Biochemist: A phenylalanine on one of the target's helices meets two heavy-chain loops of our antibody Fv. The target is a helix-turn-helix transcriptional regulator from Sphingomonadales.

Its sequence is: MERFKPSRSPCPVGRASRILGDRWVLLILREAFLGATRFEEFLPNTGINRAALTSRLAALVEHGILERIPPEGRRAEYRLTEAGRALAPFMSEIRQWGDKWLLDPSPGSA

The starting Fv is: VH: QITLKESGPTLVKPTQTLTLTCTFSGFSLSTVGVAVSWIRQPPGKALEWLASIWAIMENKYNPSLKSRLTVTKDTSKNQVVLTMTNMDPVDTATYYCARVDPRIIDYWGQGTLVTVSS VL: DIQMTQSPSSLSTSVGDRVTITCRASQDISDLLAWYQQKPGKAPKLLIYDADTLQSGVASRFSGSGSGTDFTFTISSLQPEDVATYFCQQYYLLPPTFGQGTKLEIK

Co-folded model of the target and the binder:
Amino acid sequence: MERFKPSRSPCPVGRASRILGDRWVLLILREAFLGATRFEEFLPNTGINRAALTSRLAALVEHGILERIPPEGRRAEYRLTEAGRALAPFMSEIRQWGDKWLLDPSPGSA
Amino acid sequence: QITLKESGPTLVKPTQTLTLTCTFSGFSLSTVGVAVSWIRQPPGKALEWLASIWAIMENKYNPSLKSRLTVTKDTSKNQVVLTMTNMDPVDTATYYCARVDPRIIDYWGQGTLVTVSS
Amino acid sequence: DIQMTQSPSSLSTSVGDRVTITCRASQDISDLLAWYQQKPGKAPKLLIYDADTLQSGVASRFSGSGSGTDFTFTISSLQPEDVATYFCQQYYLLPPTFGQGTKLEIK
């Protein structure tokens, strides 16, 4: 089982990278910022498999980026916490950077 | 109290561009996960989703209409604007704006009928 | 796109009767389905979300069930004010799609 382990150094980028340095985590966060909360809502637009999603949601909850409501049981919602919502500028910058510098395969790509 | 209201022209000629404004209150589009969506309903026919706009993520558009649609926002005025180009009589419909939170449409505007005819 | 097919397309029945409307999705959508009521000349109103959860302020005679591809909407005892068109909508995958509607009338 893959778990997030924060850096013990004083470097804040190092500490953040232990949580955010996973491509699946970035895609899960994208979906959360688009309003996804139910486990099944994260699957179709990310392409992540169920086992990988389970481990990443658990880690995001453990590190206080998401909150599972209710904490136990079925039909849980995974909602962004205050710390999670504070990633909004970061998610916006990643989107803009990707749009500017990485080729869009659709027609008319820049 | 959450409300949304559509405004704009009720009659448009074929080939013209439609511009509709959604003015809402009781919530902010700066709230993470909240969207405003545009949905239309031709007379006697099914609802059809057109577009959605969020605070920071990319806009989403109905693929069948994508080249004709643009949605923009003015968060300080609590407004969202839909632009639809090259209107045709088949686009005659009631146009709604609606709140989505988190993924469920929970509040609808009253709608505005837009007729496309010469 | 996920197609939503409703049955029946129209229904005429008596006050007090039990009404059943079905909705079928072209693929598994889990329980991510909503039911709306639309009265003539009005915007849709959310009745049920997550297939079976009643929206706050909605009368208890309305209910929903189902998961996967087959969903049912029920009015336990039809009232005169329930004359409307009823729609299902999936929110599993973009684009969200709607059933064609069921027009409910009273004899």

Structural biologist: Every structure and binding outcome here is predicted rather than measured. HC and LC mark the binder's heavy and light chains, and residues without either label are the target's. Numbering runs sequentially along each chain. The parent sequence is the best design so far.

Biochemist: The first design combines HC I56E, HC R103M and LC D50W. HC I56 rests against F33, A88 and S92, HC R103 against G35, A36 and E41, and LC D50 pairs with R38. Is predicted binding up, down or flat?

Structural biologist: Far down, with no reliable pose. A charge beside F33 or the lost salt bridge could be responsible, but the swaps can't be separated.

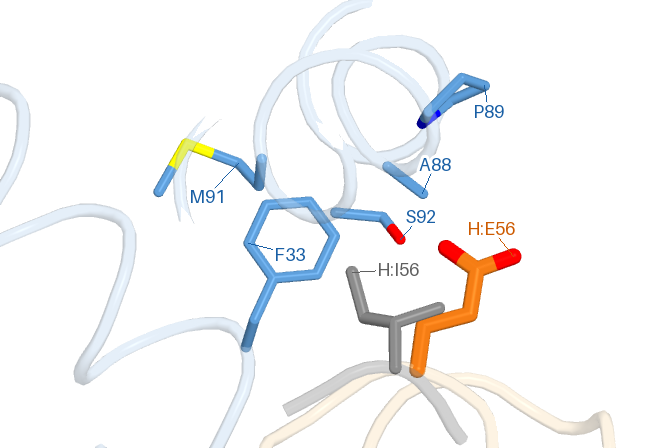
HC I56E laid onto the parent's pose near F33, A88 and S92, with the old side chain gray, the new one orange and target residues blue. Only one of the repeated predictions is pictured each time, with dashes for its possible hydrogen bonds; the text goes by what most predictions agree on, which may be fewer bonds.

Biochemist: HC W54 lies against L34 and hydrogen-bonds to its backbone. True or false: with HC W54D, the Fv is no longer expected to bind as well as the parent sequence.

Structural biologist: True, by a wide margin, and no convincing complex forms. Aspartate probably can't replace the indole's broad surface or its hydrogen-bond donor.

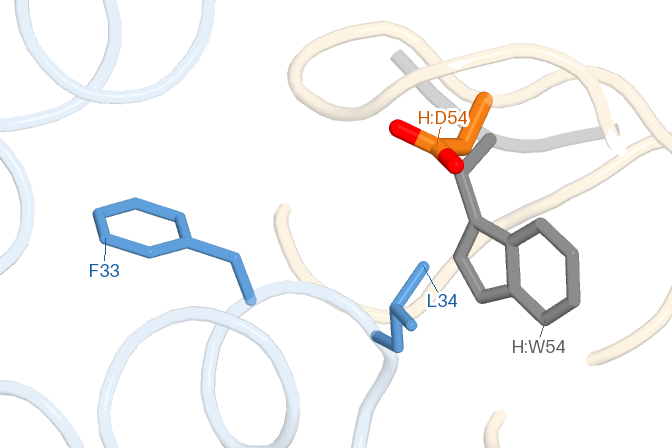
HC W54D beside target F33 and L34.

Biochemist: HC A55 has no consistent contact with the target. Is the HC A55S design predicted to be a poorer binder?

Structural biologist: No, an equivalent one. Serine makes no lasting contact either, which likely explains it. In a tie, the parent sequence stays.

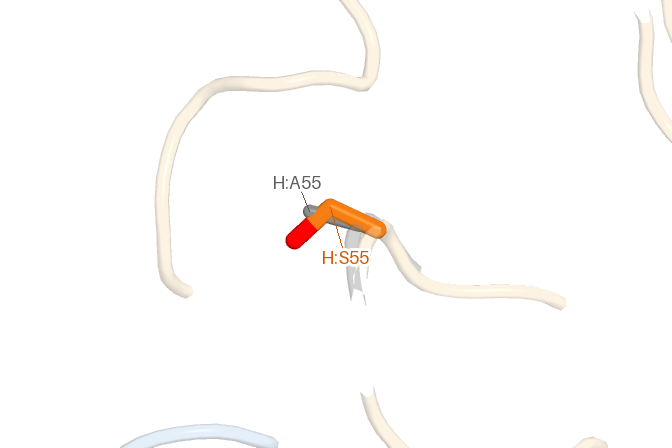
HC A55S, with no target residue close enough to draw.

Biochemist: HC V32 touches F33 and R85, LC L32 touches R38 and E41, and LC D50 pairs with R38. With HC V32F, LC L32T and LC D50Q, would modelled binding suffer?

Structural biologist: Yes, severely, and the Fv can't be placed with confidence. The added ring may crowd F33, while the light-chain swaps remove bulk and charge around R38. Any of them could contribute.

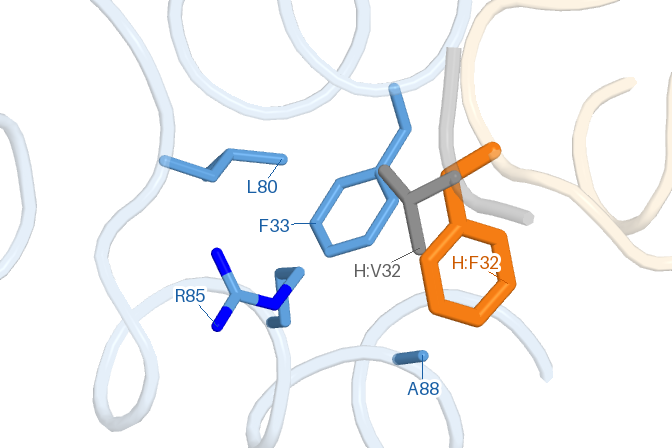
HC V32F near target F33, L80, R85 and A88.

Biochemist: HC G33 grazes the stretch from A32 to G35, HC P102 meets G35 and T37, and HC R103 meets G35, A36 and E41. What do HC G33D, HC P102D and HC R103E do to predicted affinity?

Structural biologist: They lower it sharply, leaving no trustworthy pose. Three new carboxylates plausibly suit this region poorly, with E41 and E77 nearby.

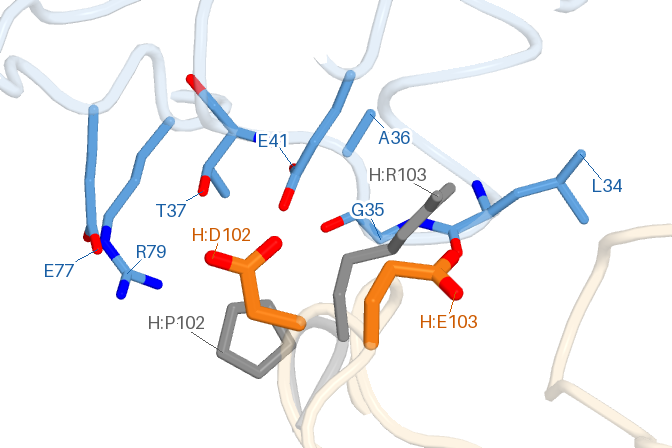
HC R103E and HC P102D laid onto the parent's pose near G35, T37, E41 and E77.

Biochemist: Describe how a design with HC V32A, HC I56V and LC T53I compares with the parent sequence. Both original heavy-chain residues lean on F33, while LC T53 only brushes R75.

Structural biologist: It is predicted to bind more tightly, and becomes the parent sequence. HC A32 keeps F33 but lets go of R85. HC V56 touches F33 and S92 and retains a backbone hydrogen bond to R95, while LC I53 still just skims R75. Smaller side chains may seat F33 better, though no swap is tested alone.

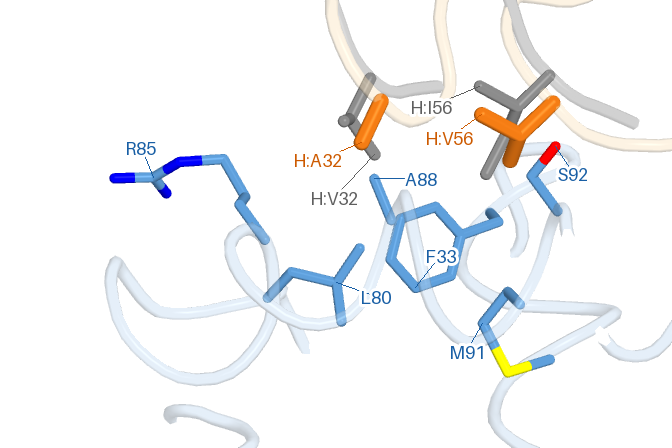
HC I56V and HC V32A around target F33, R85, A88 and S92.

Biochemist: HC G33 now shares a backbone-to-backbone hydrogen bond with F33. HC P102 sits against G35 and T37, and LC Y91 hardly reaches E41. With HC G33R, HC P102Q and LC Y91P, is computed binding up, down or flat?

Structural biologist: Down. HC R33 and LC P91 hold no stable contacts, and HC Q102 keeps only T37. Losing the glycine's hydrogen bond is one plausible cause.

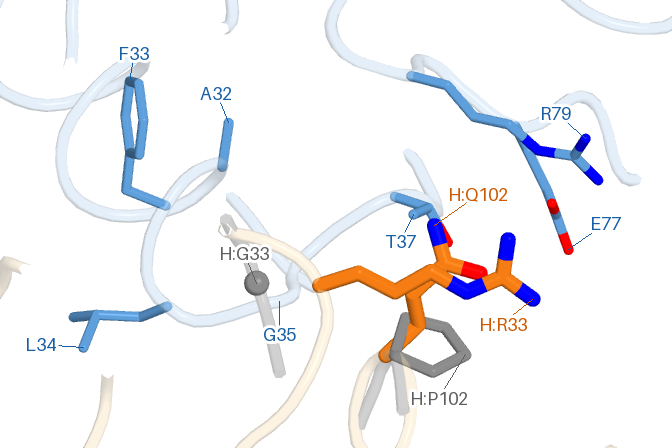
HC P102Q and HC G33R near target F33, G35 and T37.

Biochemist: LC Y92 rests on P44. True or false: LC Y92K weakens predicted binding.

Structural biologist: False; it does about as well. Lysine keeps the P44 contact and adds a salt bridge to E40. That pairing may only just repay the cost of stripping water from the charges.

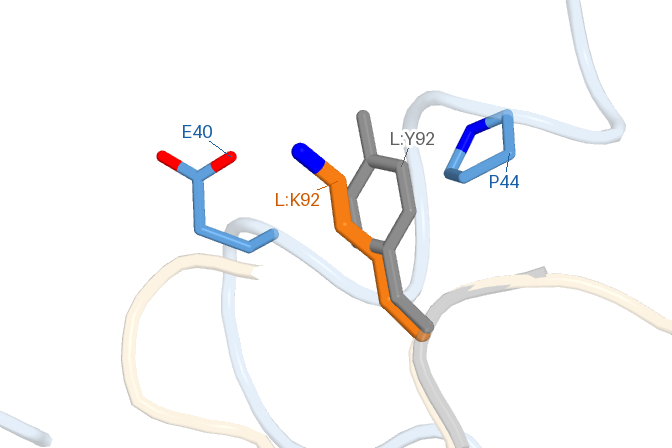
LC Y92K beside target E40 and P44.

Biochemist: LC D31 forms salt bridges with R38 and R75. Is the LC D31E design expected to be a poorer binder?

Structural biologist: Yes, poorer. Yet both bridges survive, and HC R103 gains one with the target's E31. The contacts don't explain this result.

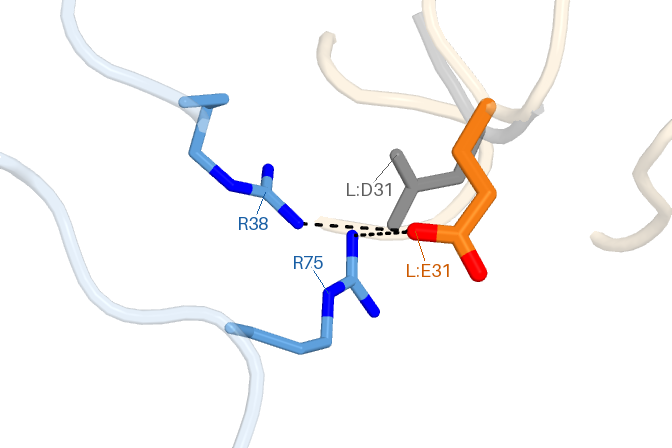
LC D31E with target R38 and R75.

Biochemist: HC G33 bonds to the F33 backbone, HC W54 holds L34, and HC K60 lightly touches L34. Would predicted binding suffer with HC G33L, HC W54Y and HC K60E?

Structural biologist: Yes, greatly, and no dependable pose emerges. Disturbing both hydrogen bonds to the backbone of F33 and L34 is a likely reason, although the charge reversal may contribute.

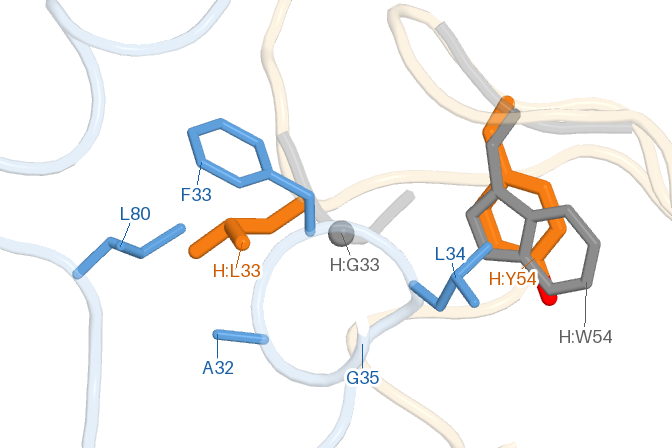
HC G33L and HC W54Y near target F33, L34 and G35.

Biochemist: HC S30 has no regular partner, HC M57 nestles among R30, F33, L34 and M91, and LC Y92 touches P44. What do HC S30E, HC M57E and LC Y92R do to computed affinity?

Structural biologist: They lower it. HC E30 stays unengaged and HC E57 loses M91. LC R92 pairs with E40, HC R103 pairs with E31, and HC A32 reaches R85. Putting a carboxylate into methionine's largely nonpolar niche may outweigh those gains.

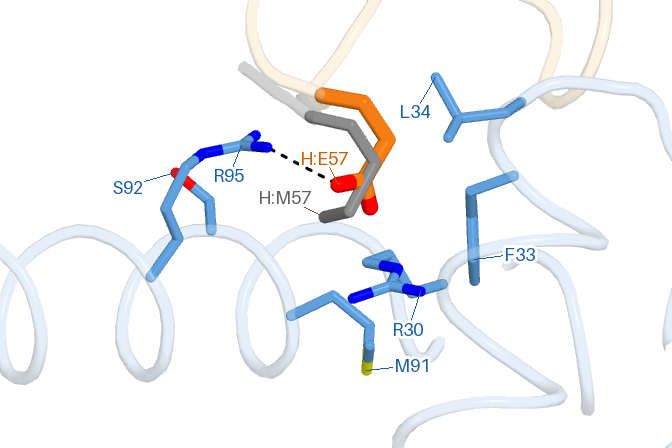
HC M57E among target R30, F33, L34 and M91.

Biochemist: HC P102 lies against G35 and T37. Describe how the HC P102R design compares with the parent sequence.

Structural biologist: Its predicted binding is tighter, so the swap is carried forward. Arginine keeps T37 and forms a salt bridge with E77, despite the like charge of R79 nearby. HC R103 also gains a bridge to E31 and a hydrogen bond to the E41 backbone. The benefit probably comes from reaching E77, perhaps helped by the loop resettling without proline.

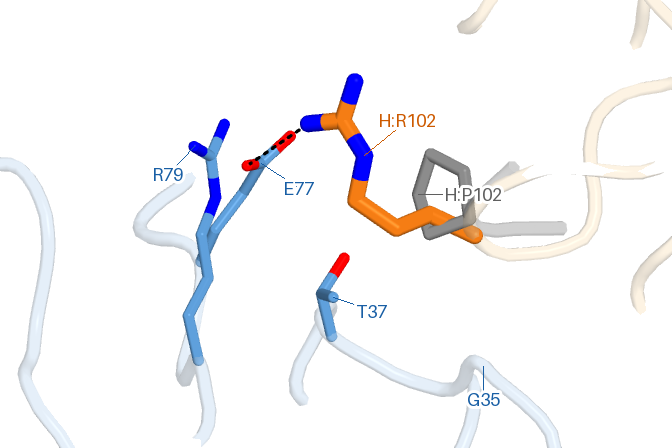
HC P102R near target G35, T37, E77 and R79.

Biochemist: HC V100 makes no persistent contact, LC Y91 grazes E41, and LC Y92 now lies against E40 and P44. With HC V100S, LC Y91R and LC Y92R, is modelled binding up, down or flat?

Structural biologist: Up, and all three join the parent sequence. LC R91 pairs with E41. LC R92 pairs with E40, bonds to its backbone and keeps P44, and the backbones of LC R92 and LC L94 bond to N45. HC S100 remains out of contact, while HC R103 and LC L32 give up E41. Matching the two glutamates seems to outweigh having R38 and R50 near the new arginines, but the credit belongs to the set.

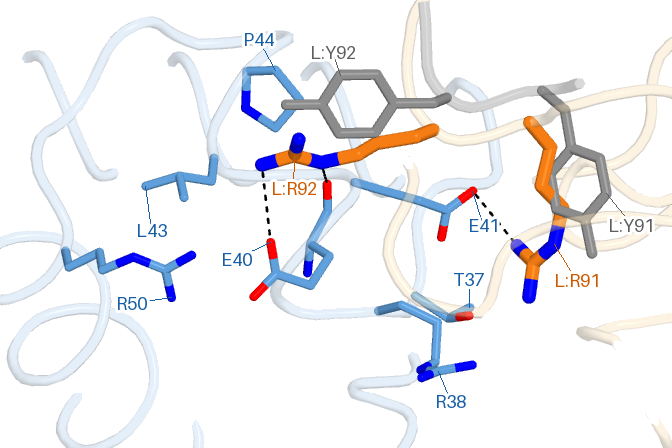
LC Y92R and LC Y91R near target R38, E40, E41, P44 and R50.

Biochemist: HC N59 has no sustained contact with the target. True or false: with HC N59P, predicted binding falls short of the parent sequence's.

Structural biologist: False; it is about level. Proline finds no partner either, though HC E58 now touches R95. The loop apparently tolerates the constraint, and the parent sequence stands.

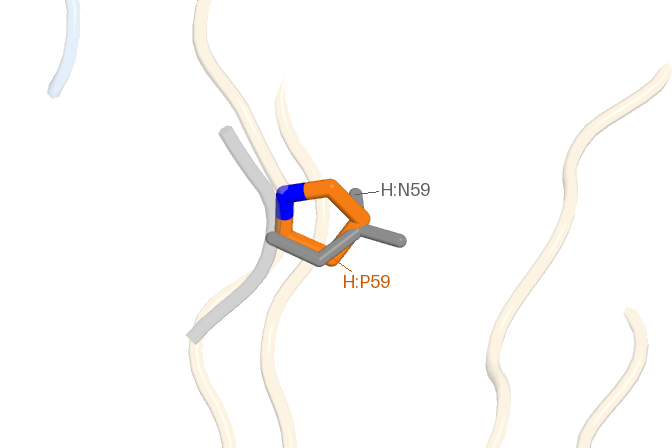
HC N59P, with no target residue near enough to show.

Biochemist: HC K60 skims L34, HC R102 pairs with E77 and touches T37 and R79, and LC D31 bridges R38 and R75. Do HC K60W, HC R102N and LC D31Q make a poorer predicted binder?

Structural biologist: Yes. HC W60 makes no firm contact, HC N102 keeps only T37, and LC Q31 has just a hydrogen bond to R75. The lost salt bridges on both chains probably cost more than a new one between HC E58 and R30 returns.

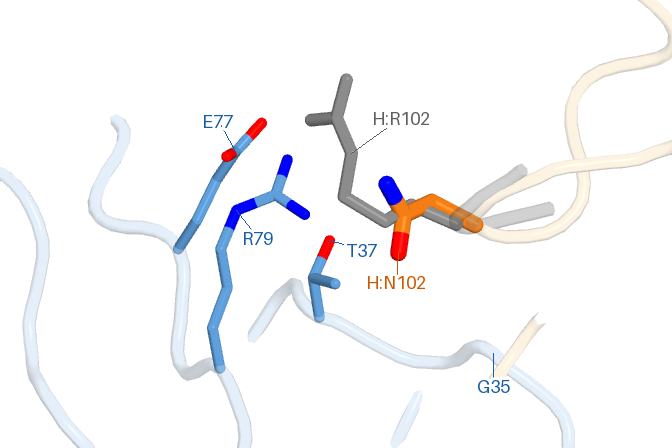
HC R102N beside target T37, E77 and R79.

Biochemist: HC M57 reaches M91 in its niche, HC R102 pairs with E77, and LC R92 engages E40, P44 and N45. With HC M57L, HC R102N and LC R92Y, would computed binding suffer?

Structural biologist: Yes, it would. HC L57 trades M91 for R95, and HC N102 again lacks the E77 bridge. LC Y92 still contacts E40, P44 and N45, but loses the polar bonds to E40. HC R102N is a recurring suspect, though it isn't isolated.

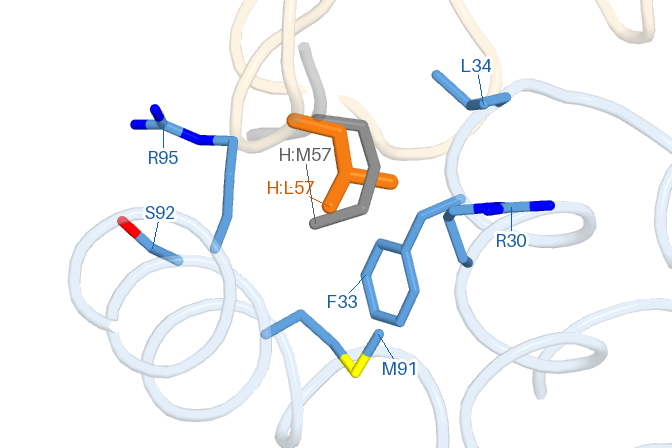
HC M57L among target R30, F33, L34, M91 and R95.

Biochemist: HC D101 has no settled contact with the target. What does HC D101E do to predicted affinity?

Structural biologist: Nothing meaningful, so it isn't kept. Glutamate is equally unengaged, which probably explains the tie, although HC V56 loses a contact with A88.

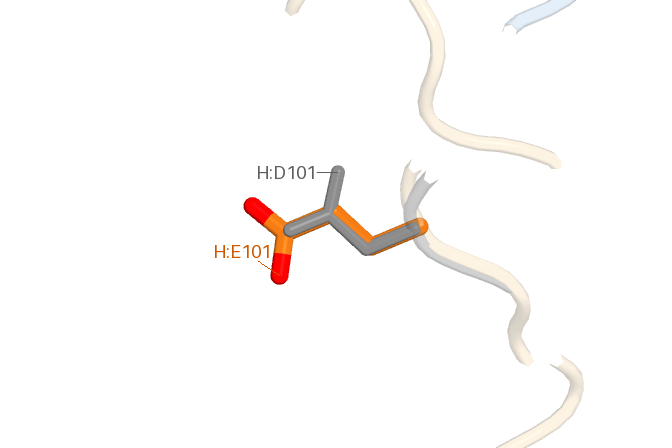
HC D101E, with no target residue within drawing range.

Biochemist: LC R92 has its salt bridge and hydrogen bond with E40, plus contacts with P44 and N45. Describe how the LC R92H design compares.

Structural biologist: It is expected to bind much as the parent sequence does, which stays in place. Histidine loses the salt bridge but lies against E40 and P44 and keeps both hydrogen bonds. As the lysine swap also suggests, a salt bridge here seems to add little.

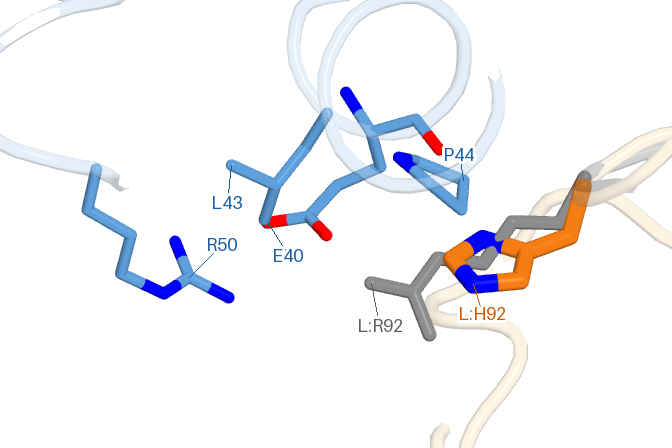
LC R92H near target E40, L43, P44 and R50.

Biochemist: Which design is best overall?

Structural biologist: The one carrying HC V32A, HC I56V, HC V100S, HC P102R, LC T53I, LC Y91R and LC Y92R. It is predicted to bind far better than the start, with a confidently modelled interface.

Its sequence is: VH: QITLKESGPTLVKPTQTLTLTCTFSGFSLSTAGVAVSWIRQPPGKALEWLASIWAVMENKYNPSLKSRLTVTKDTSKNQVVLTMTNMDPVDTATYYCARSDRRIIDYWGQGTLVTVSS VL: DIQMTQSPSSLSTSVGDRVTITCRASQDISDLLAWYQQKPGKAPKLLIYDADILQSGVASRFSGSGSGTDFTFTISSLQPEDVATYFCQQRRLLPPTFGQGTKLEIK

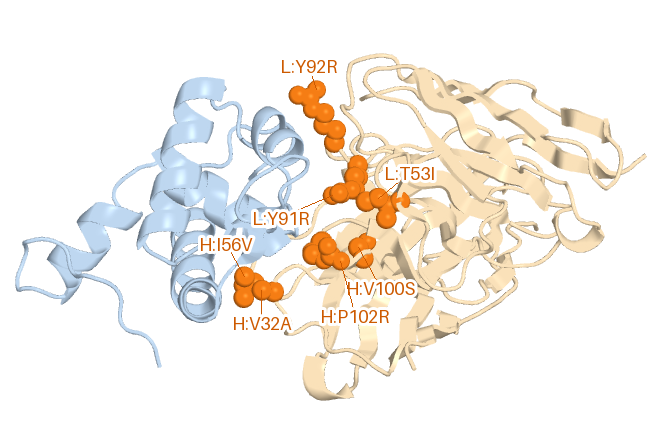
The whole final complex, with the target pale blue, the binder pale orange and side chains that differ from the start as orange spheres.

Biochemist: So what does this target want from a binder?

Structural biologist: Around F33 and L34, the predictions favor a close, largely nonpolar fit: small side chains at HC 32 and HC 56, glycine at HC 33, tryptophan at HC 54 and methionine at HC 57. Of these, only the tryptophan is tested alone.

Elsewhere they favor matched charges. Arginine at HC 102 reaches E77 and helps as a single swap. HC R103 pairs with E31 and LC R91 with E41, while aspartates at LC 31, LC 50 and LC 52 meet R38 and R75. At LC 92, histidine serves as well as arginine, so fit against E40, P44 and N45 may matter more than charge.

The predictions argue against aspartate at HC 54 and against lengthening LC D31, even with its charge preserved. On the weaker evidence of combined swaps, they also disfavor bulk at HC 32, replacing HC G33, acids at HC 56, HC 57, HC 102 or HC 103, and removing the light-chain aspartates that face the target's arginines.